The target was the HPr family phosphocarrier protein of Pygmaiobacter massiliensis.

Target sequence: MQQFSCTLADPEGLHARPAGKLVSLACSYASVIELHKAEKTANCRRLFALLSLCVRSGEPITFTAEGEDEEAAIAALRAFVLTLS

Starting antibody Fv, numbered sequentially along each chain: VH: DVQLQESGPSLVKPSQTLSLTCSVTGDSIANKKWSWIRKFPGNRLEYMGYVLSEVVKFYNPSLKSRISITRDTSKNQYYLDLNSVTTEDTATYYCANGMLEYWGQGTLVTVSA VL: DIVLTQSPATLSVTPGNSVSLSCRASQSVDNYLHWYQQKSHESPRLLIKYATTLHSGIPSRFSGSGSGTDFTLSINSVETEDFGMYFCQQLDSQPRTFGGGTKLEIK

Computed backbone of the complex, before any changes:
């Protein structure tokens, strides 16, 4: 398993536009990619699950990737987060 | 290579806390998800939750107010606490890794007066 | 919660014959479905990952098919060691859920 923790700088947090881009990214990998906020979690292939986390700017979050391509998936997630600003 | 083993009491009284330990060998528990599952009489399986860290966890909403899953990386162990048990919590309890590929042998816990 | 409905509840078979076990999800889980075998007094054993991928060490007479909501576990030429319970499990959404199981028994 690979993991990556961060905060989002976007003042609107993980709103529909970046959430939709995250869904597209997650669908290109075989690994199970989950986004964690405290005791809540969402599969990154599921747009409404992601939006239901209500991730706000500055909240600590963690991505996990488990599967055959987990290292490539986590690297792509790091790059994705850097594009959010 | 990875092995998991449950330990704890086999009998718990109603209203008490059920406390179980999972000992993991062959891998470190750090930076991975570790799960608890239970099987009721009648073969119904319920996913209870997991721990990844002291902050990142998941608890099944059916158990949210009663369940706690914690870990001790220095002992390579993680724990289940289930508060305020009733006879309906009688089940075989399993520990497993995050993807449910490796399971412990299971321990039957009976809740009875 | 995603409900997994397994059918039939019990399947009686003569060793050497082939069988198929059904798992139906209440909503799409893509390919995020695992199959398990559980014999009496044993823990669950992972058979099939991600609907179709045979887990390491599992005999090739086991295979999985399907995606979305309809999934099948097939056992070609059932052996006496195959009798027991079979469960499907989805890992698409939390909480992860299991089917009610299919009991495979000798005819």
């Amino acid at each position: 398993m690979q993991q990556f923790s961060c905060t989002l700088a976007d003042p609107e947090g993980l709103h529909a536009r970046p959430a939709g881009k995250l869904v597209s990214l997650a669908c290109s990998y075989a690994s199970v990619i989950e986004l964690h906020k405290a005791e809540k979690t969402a599969n990154c292939r599921r747009l409404f699950a992601l939006l239901s986390l209500c991730v706000r700017s500055g909240e600590p979050i963690t991505f996990t990737a488990e599967g055959e391509d987990e290292e490539a998936a986590i690297a792509a997630l790091r790059a994705f987060v850097l594009t959010l600003s | 290579d990875v092995q998991l083993q449950e330990s704890g009491p086999s009998l718990v009284k109603p209203s008490q806390t059920l406390s179980l330990t999972c000992s993991v060998t062959g891998d470190s528990i750090a930076n991975k998800k570790w799960s608890w599952i239970r099987k009721f009489p009648g073969n119904r399986l319920e996913y209870m939750g997991y721990v990844l860290s002291e902050v990142v966890k998941f608890y099944n909403p059916s158990l949210k107010s009663r369940i706690s899953i914690t870990r001790d990386t220095s002992k390579n162990q993680y724990y289940l606490d289930l508060n305020s048990v009733t006879t309906e919590d009688t089940a075989t309890y399993y520990c497993a890794n995050g993807m449910l590929e490796y399971w412990g042998q299971g321990t039957l816990v009976t809740v009875s007066a | 919660d995603i409900v997994l409905t397994q059918s039939p509840a019990t399947l009686s078979v003569t060793p050497g014959n082939s069988v198929s076990l059904s798992c139906r999800a209440s909503q799409s889980v893509d390919n995020y479905l695992h199959w398990y075998q559980q014999k009496s007094h044993e823990s669950p054993r992972l058979l099939i990952k991600y609907a179709t991928t045979l887990h390491s060490g599992i005999p090739s007479r086991f295979s999985g098919s399907g995606s979305g909501t309809d999934f099948t576990l097939s056992i070609n030429s059932v052996e006496t060691e195959d009798f027991g319970m079979y469960f499907c499990q989805q890992l698409d959404s939390q909480p992860r859920t299991f089917g009610g199981g299919t009991k495979l028994e000798i005819k």

Nothing was tested at the bench, so all structures and effects on binding are a model's predictions.

## Round 1: heavy G98→N

Heavy G98, in CDR-H3, had no consistent contact with the target. With asparagine there, the design ranked about the same. The new side chain lay against target E66 and hydrogen-bonded to it, a natural pairing of amide and carboxylate, but this brought no net gain. The starting design remained the template.

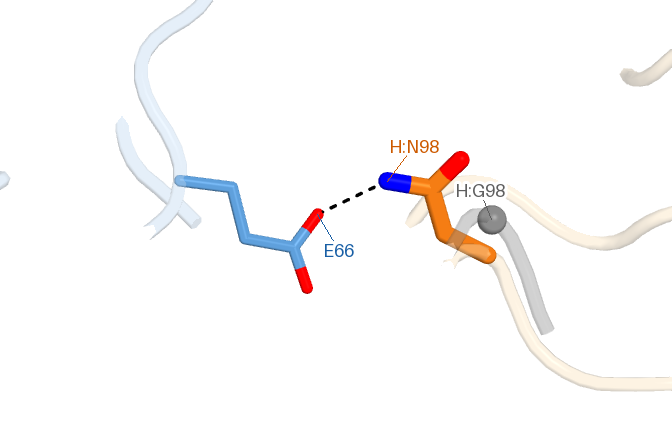
Heavy G98→N beside target E66, with the old side chain in gray, the new one in orange and target residues in blue. These views use one predicted model apiece and draw its polar contacts as dashes; some don't hold up in repeat predictions, and the text doesn't count them.

## Round 2: heavy F58→E

Heavy F58, in CDR-H2, rested against target T41. Glutamate made a far poorer predicted binder and was dropped. The complex could not be modelled reliably, so the reason is a guess: a hydrophobic ring was lost, and a negative charge arrived near target E39.

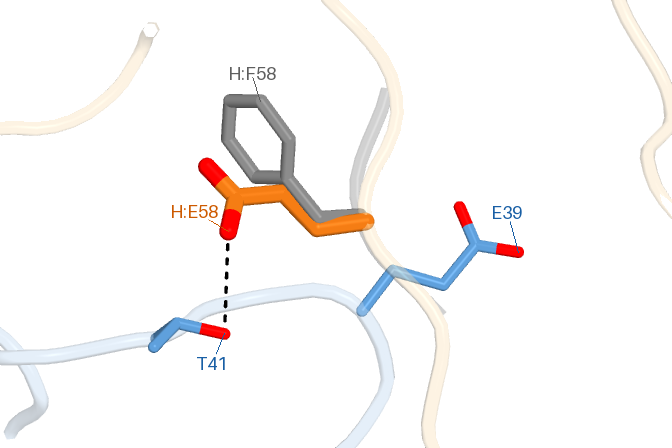
Heavy F58→E with target E39 and T41.

## Round 3: light Y32→W

Light Y32, in CDR-L1, packed against target V32 and R45 and hydrogen-bonded to R45. The predicted effect of tryptophan was negative, and the template kept tyrosine. No dependable binding mode emerged. The larger ring may have fitted poorly, and it lacked the tyrosine hydroxyl.

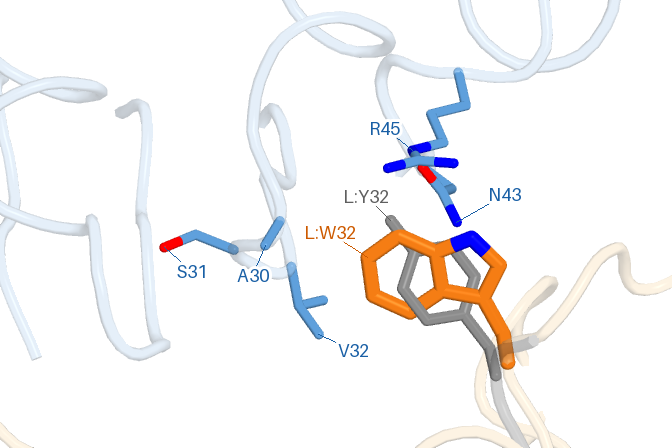
Light Y32→W among target A30, S31, V32, N43 and R45.

## Round 4: heavy Y59→K

Heavy Y59, in CDR-H2, only grazed target E39. Lysine left the ranking essentially unchanged and was not kept. It lay along E39 and formed a salt bridge with it, while neighbouring heavy F58 lost contact with target T41. That loss may have offset the gain, and exposed salt bridges often add little.

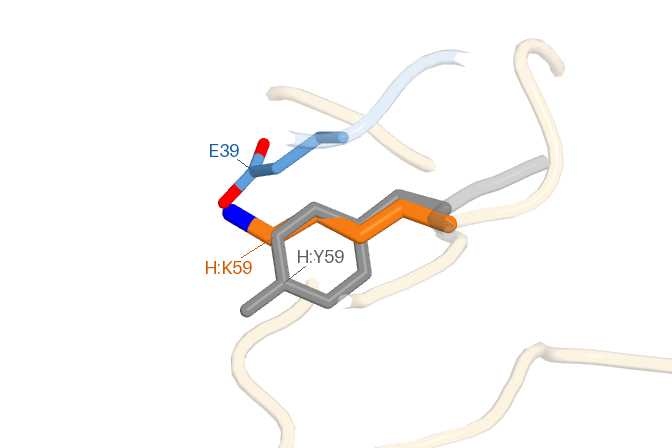
Heavy Y59→K next to target E39.

## Round 5: light N31→R

Light N31, in CDR-L1, had marginal contact with target R45. The arginine variant ranked better and became the template.

The longer side chain packed against target A30, and nearby contacts shifted. Light Q27 gained a hydrogen bond to target R46, and light D30 settled against target R45 while losing its salt bridge to R46. Light Y32 lost its hydrogen bond to R45, and heavy Y50 gained one to target E34. Reaching the A30 loop probably helped, though the rearrangement may also have contributed.

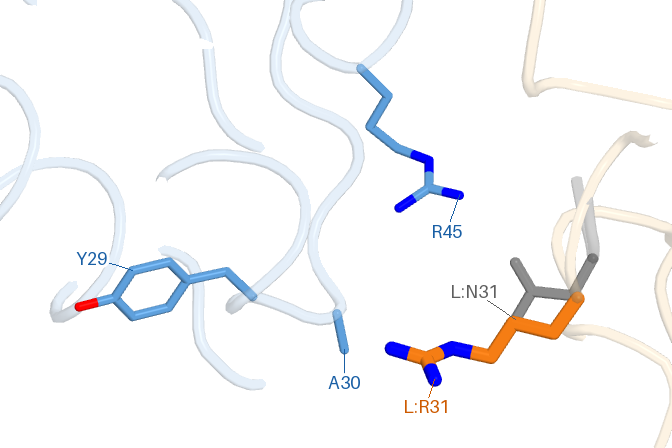
Light N31→R with target Y29, A30 and R45.

## Round 6: heavy L52→M

Heavy L52, in CDR-H2, sat against target M1. Methionine gave a better predicted binder and was carried forward. It held M1 and also reached target Q3, while heavy K33 gave up its contact with M1 and a salt bridge to target E66. A flexible, unbranched hydrophobic chain may follow the target's N-terminus more closely than leucine.

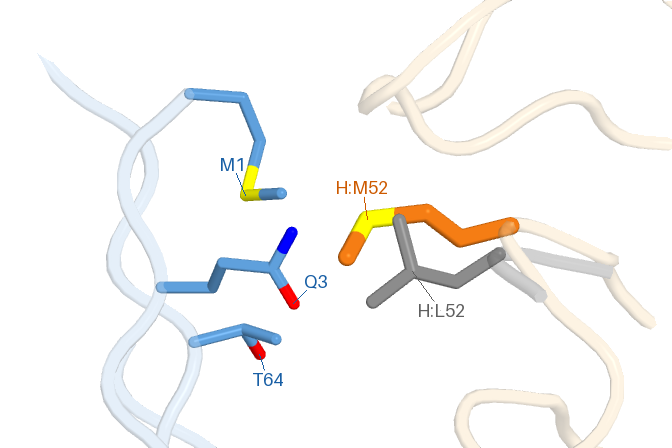
Heavy L52→M near target M1, Q3 and T64.

## Round 7: heavy V56→G

Heavy V56, in CDR-H2, covered target H36, T62 and T64. With glycine the design ranked far worse, so valine stayed.

Glycine made no lasting contact. Heavy M52 traded target Q3 for H36, and heavy K33 regained target M1. These shifts apparently could not replace valine's packing on the target's strands, and glycine may also have loosened the loop.

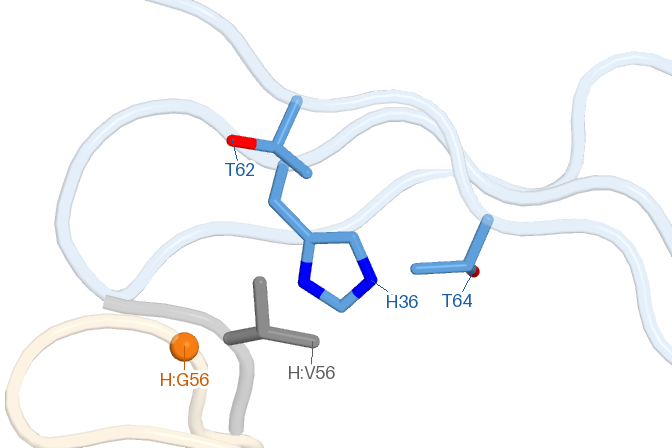
Heavy V56→G over target H36, T62 and T64.

## Round 8: heavy M99→P

Heavy M99, in CDR-H3, leaned on target E66. Proline had a strongly negative predicted effect and was discarded. The model gave no trustworthy placement of the binder. Proline has little reach, lacks a backbone NH and restricts the backbone, any of which could have upset this short loop.

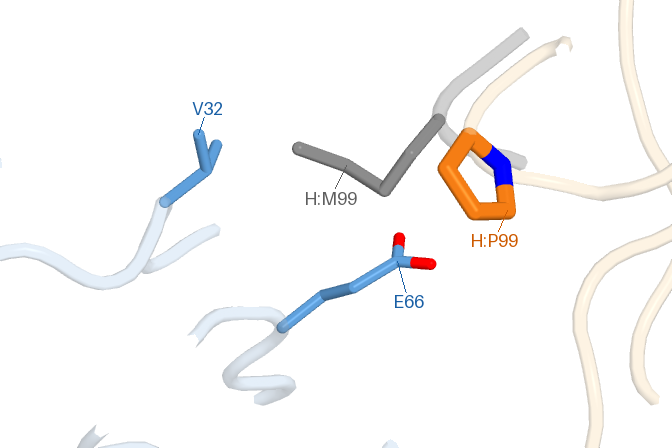
Heavy M99→P with target V32 and E66.

## Round 9: heavy V55→D / light S93→D / light Q94→H

Heavy V55, in CDR-H2, brushed target H36 and A38. In CDR-L3, light S93 scarcely met target R46, and light Q94 hydrogen-bonded to target E34. The triple mutant ranked better, and all three mutations entered the template.

Heavy D55 remained peripheral. Light D93 packed against R46, adding negative charge beside the arginine, though without a salt bridge. Light H94 kept the hydrogen bond to E34 and added packing against it, while heavy Y50 lost its hydrogen bond to target H36. The closer CDR-L3 contacts offer a plausible explanation, but no mutation was tested alone.

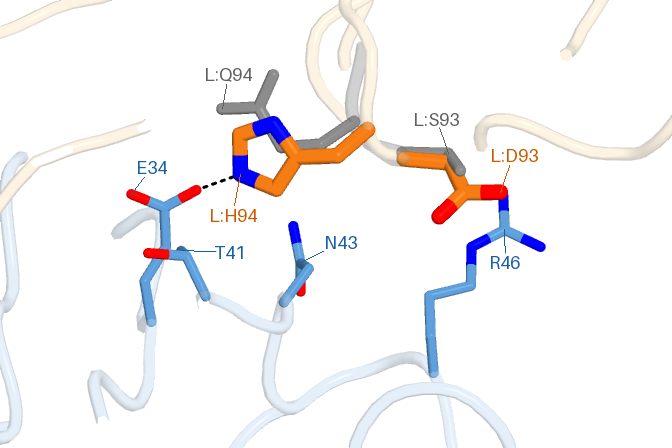
Light Q94→H and light S93→D with target E34, T41, N43 and R46.

## Round 10: heavy V56→T / light R31→N / light Y32→W

Heavy V56 lay against target H36 and T62. Light R31 hydrogen-bonded to the backbone of target Y29 and touched A30. Light Y32 bonded to the backbone of both and packed against target A30, V32 and R45. The combination was a far poorer predicted binder, and the template stood.

The predicted complex was too uncertain to read for contacts. Undoing the round 5 gain and repeating the round 3 tryptophan could both have hurt. The share of threonine, similar in shape to valine but more polar, is unknown.

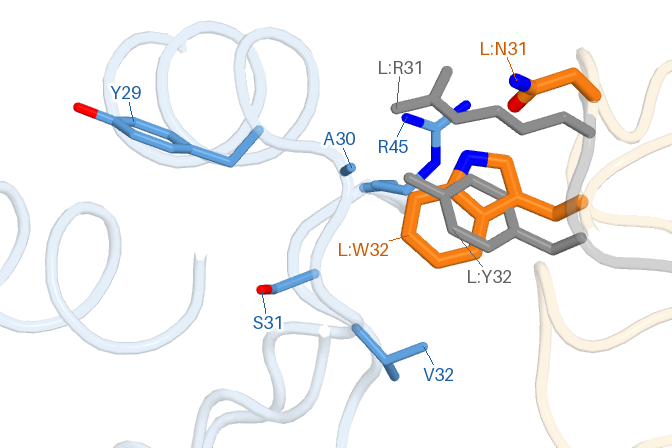
Light Y32→W and light R31→N with target Y29, A30, S31, V32 and R45.

## Round 11: light L91→F

Light L91, in CDR-L3, contacted target V32. The predicted effect of phenylalanine was neutral, and leucine was retained. The ring met the same valine and found no further partner, suggesting that either hydrophobic side chain serves here.

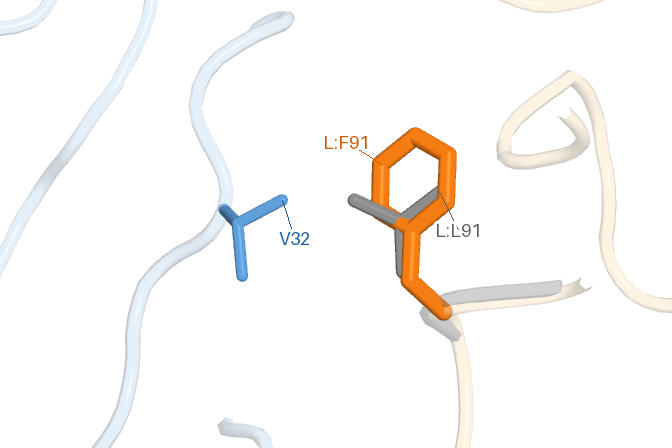
Light L91→F against target V32.

## Round 12: light Y50→L

Light Y50, in CDR-L2, skimmed target E66 and G67. Leucine ranked level with the template and was not adopted. It made only glancing contact, now with target A30, so this position probably contributed little with either residue.

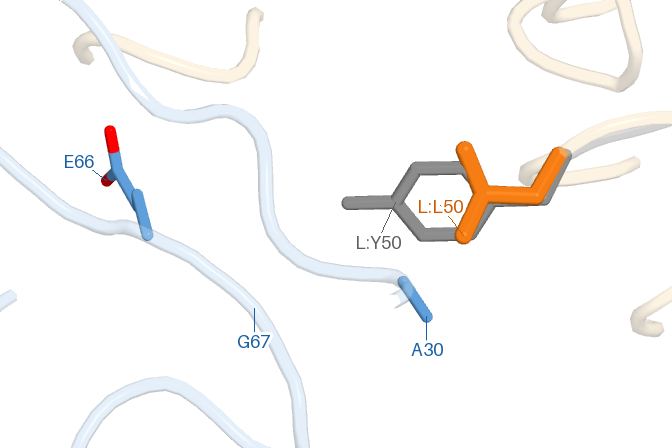
Light Y50→L near target A30, E66 and G67.

## Round 13: light Y32→F

Light Y32 hydrogen-bonded to the backbone of target Y29 and A30, with its ring against target A30, V32 and R45. Phenylalanine ranked worse and was set aside. All the packing survived, but the hydrogen bonds disappeared. This pointed to the hydroxyl as valuable, consistent with the poorer result for tryptophan.

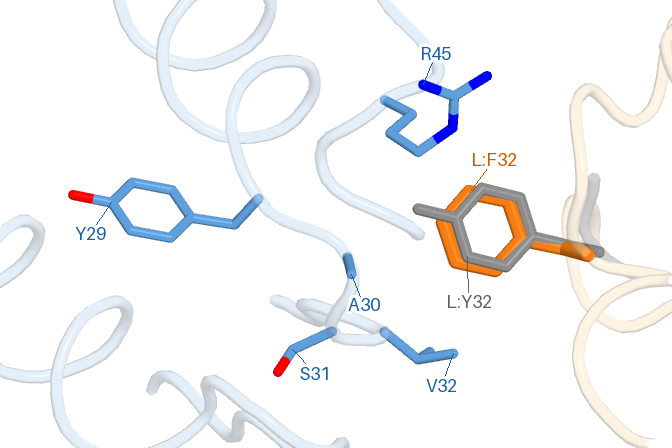
Light Y32→F among target Y29, A30, S31, V32 and R45.

## Round 14: heavy N31→D

Heavy N31, in CDR-H1, hydrogen-bonded to target Q3. Aspartate made no appreciable difference to predicted binding, and the template was unchanged. The bond gave way to faint contact with target M1 and Q3, which suggested it had been worth little.

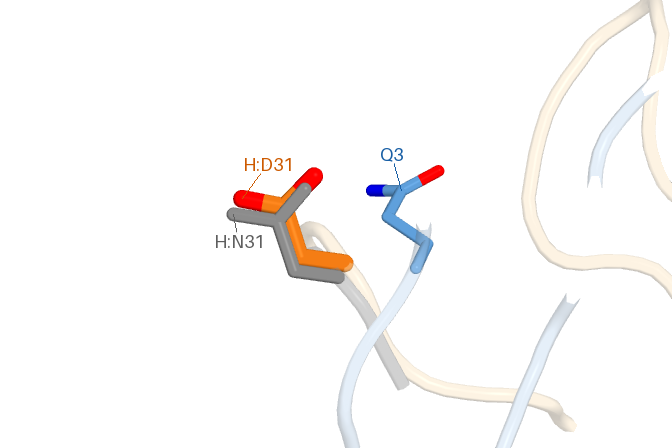
Heavy N31→D beside target Q3.

## Round 15: heavy G98→N

Heavy G98 still lacked stable contact with the target. This time the predicted effect of asparagine was positive, and the mutation was kept. As in round 1, it packed against target E66 and hydrogen-bonded to it, so those contacts alone did not explain the difference. The intervening mutations may have seated the binder so that the same interaction counted for more.

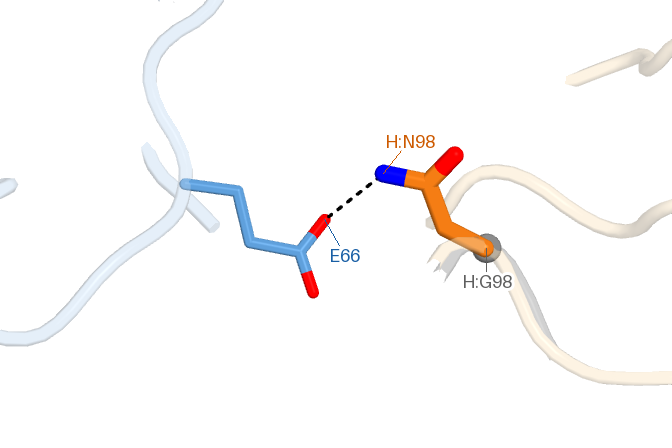
Heavy G98→N with target E66.

## The resulting design

The round 15 design was the best overall. It carried heavy L52→M / V55→D / G98→N and light N31→R / S93→D / Q94→H, ranked far better than the start, and had a confidently predicted interface.

Final sequence: VH: DVQLQESGPSLVKPSQTLSLTCSVTGDSIANKKWSWIRKFPGNRLEYMGYVMSEDVKFYNPSLKSRISITRDTSKNQYYLDLNSVTTEDTATYYCANNMLEYWGQGTLVTVSA VL: DIVLTQSPATLSVTPGNSVSLSCRASQSVDRYLHWYQQKSHESPRLLIKYATTLHSGIPSRFSGSGSGTDFTLSINSVETEDFGMYFCQQLDDHPRTFGGGTKLEIK

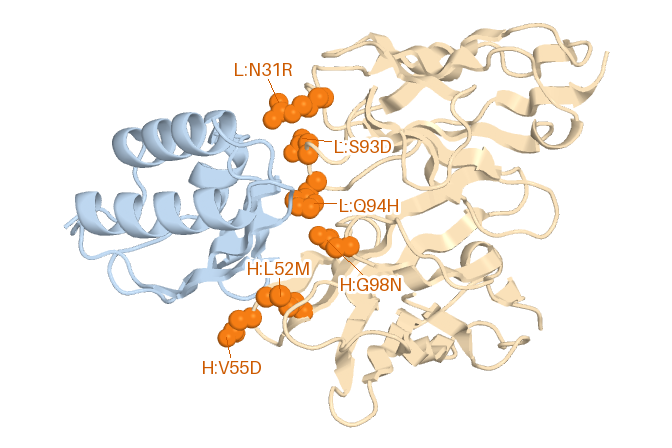
The whole final complex, with the target in pale blue, the binder in pale orange and side chains that differ from the start as orange spheres.

## What the target wants

On the target's strands, the predictions favor compact hydrophobic packing from heavy V56 over target H36 and T62, with flexible heavy M52 against the target's N-terminal M1. Target E34 was met by positive or hydrogen-bonding side chains: heavy K33, heavy Y50 and light H94. At target E66, the predictions favor an amide at heavy 98 beside heavy M99, though the amide helped only in the later template.

At the target's Y29–A30 loop, they favor long light R31 and light Y32, whose ring and hydroxyl both seemed to matter. Target R45 and R46 faced an acidic patch of light D30, D92 and D93, with D92 supplying the salt bridges, although none of these aspartates was tested in isolation.

The predictions argue against glycine at heavy 56, glutamate at heavy 58, proline at heavy 99, and phenylalanine or tryptophan at light 32. The substitutions tried at heavy 31 and 59 and at light 50 and 91 changed little. A new contact, even a salt bridge, did not by itself make a better predicted binder.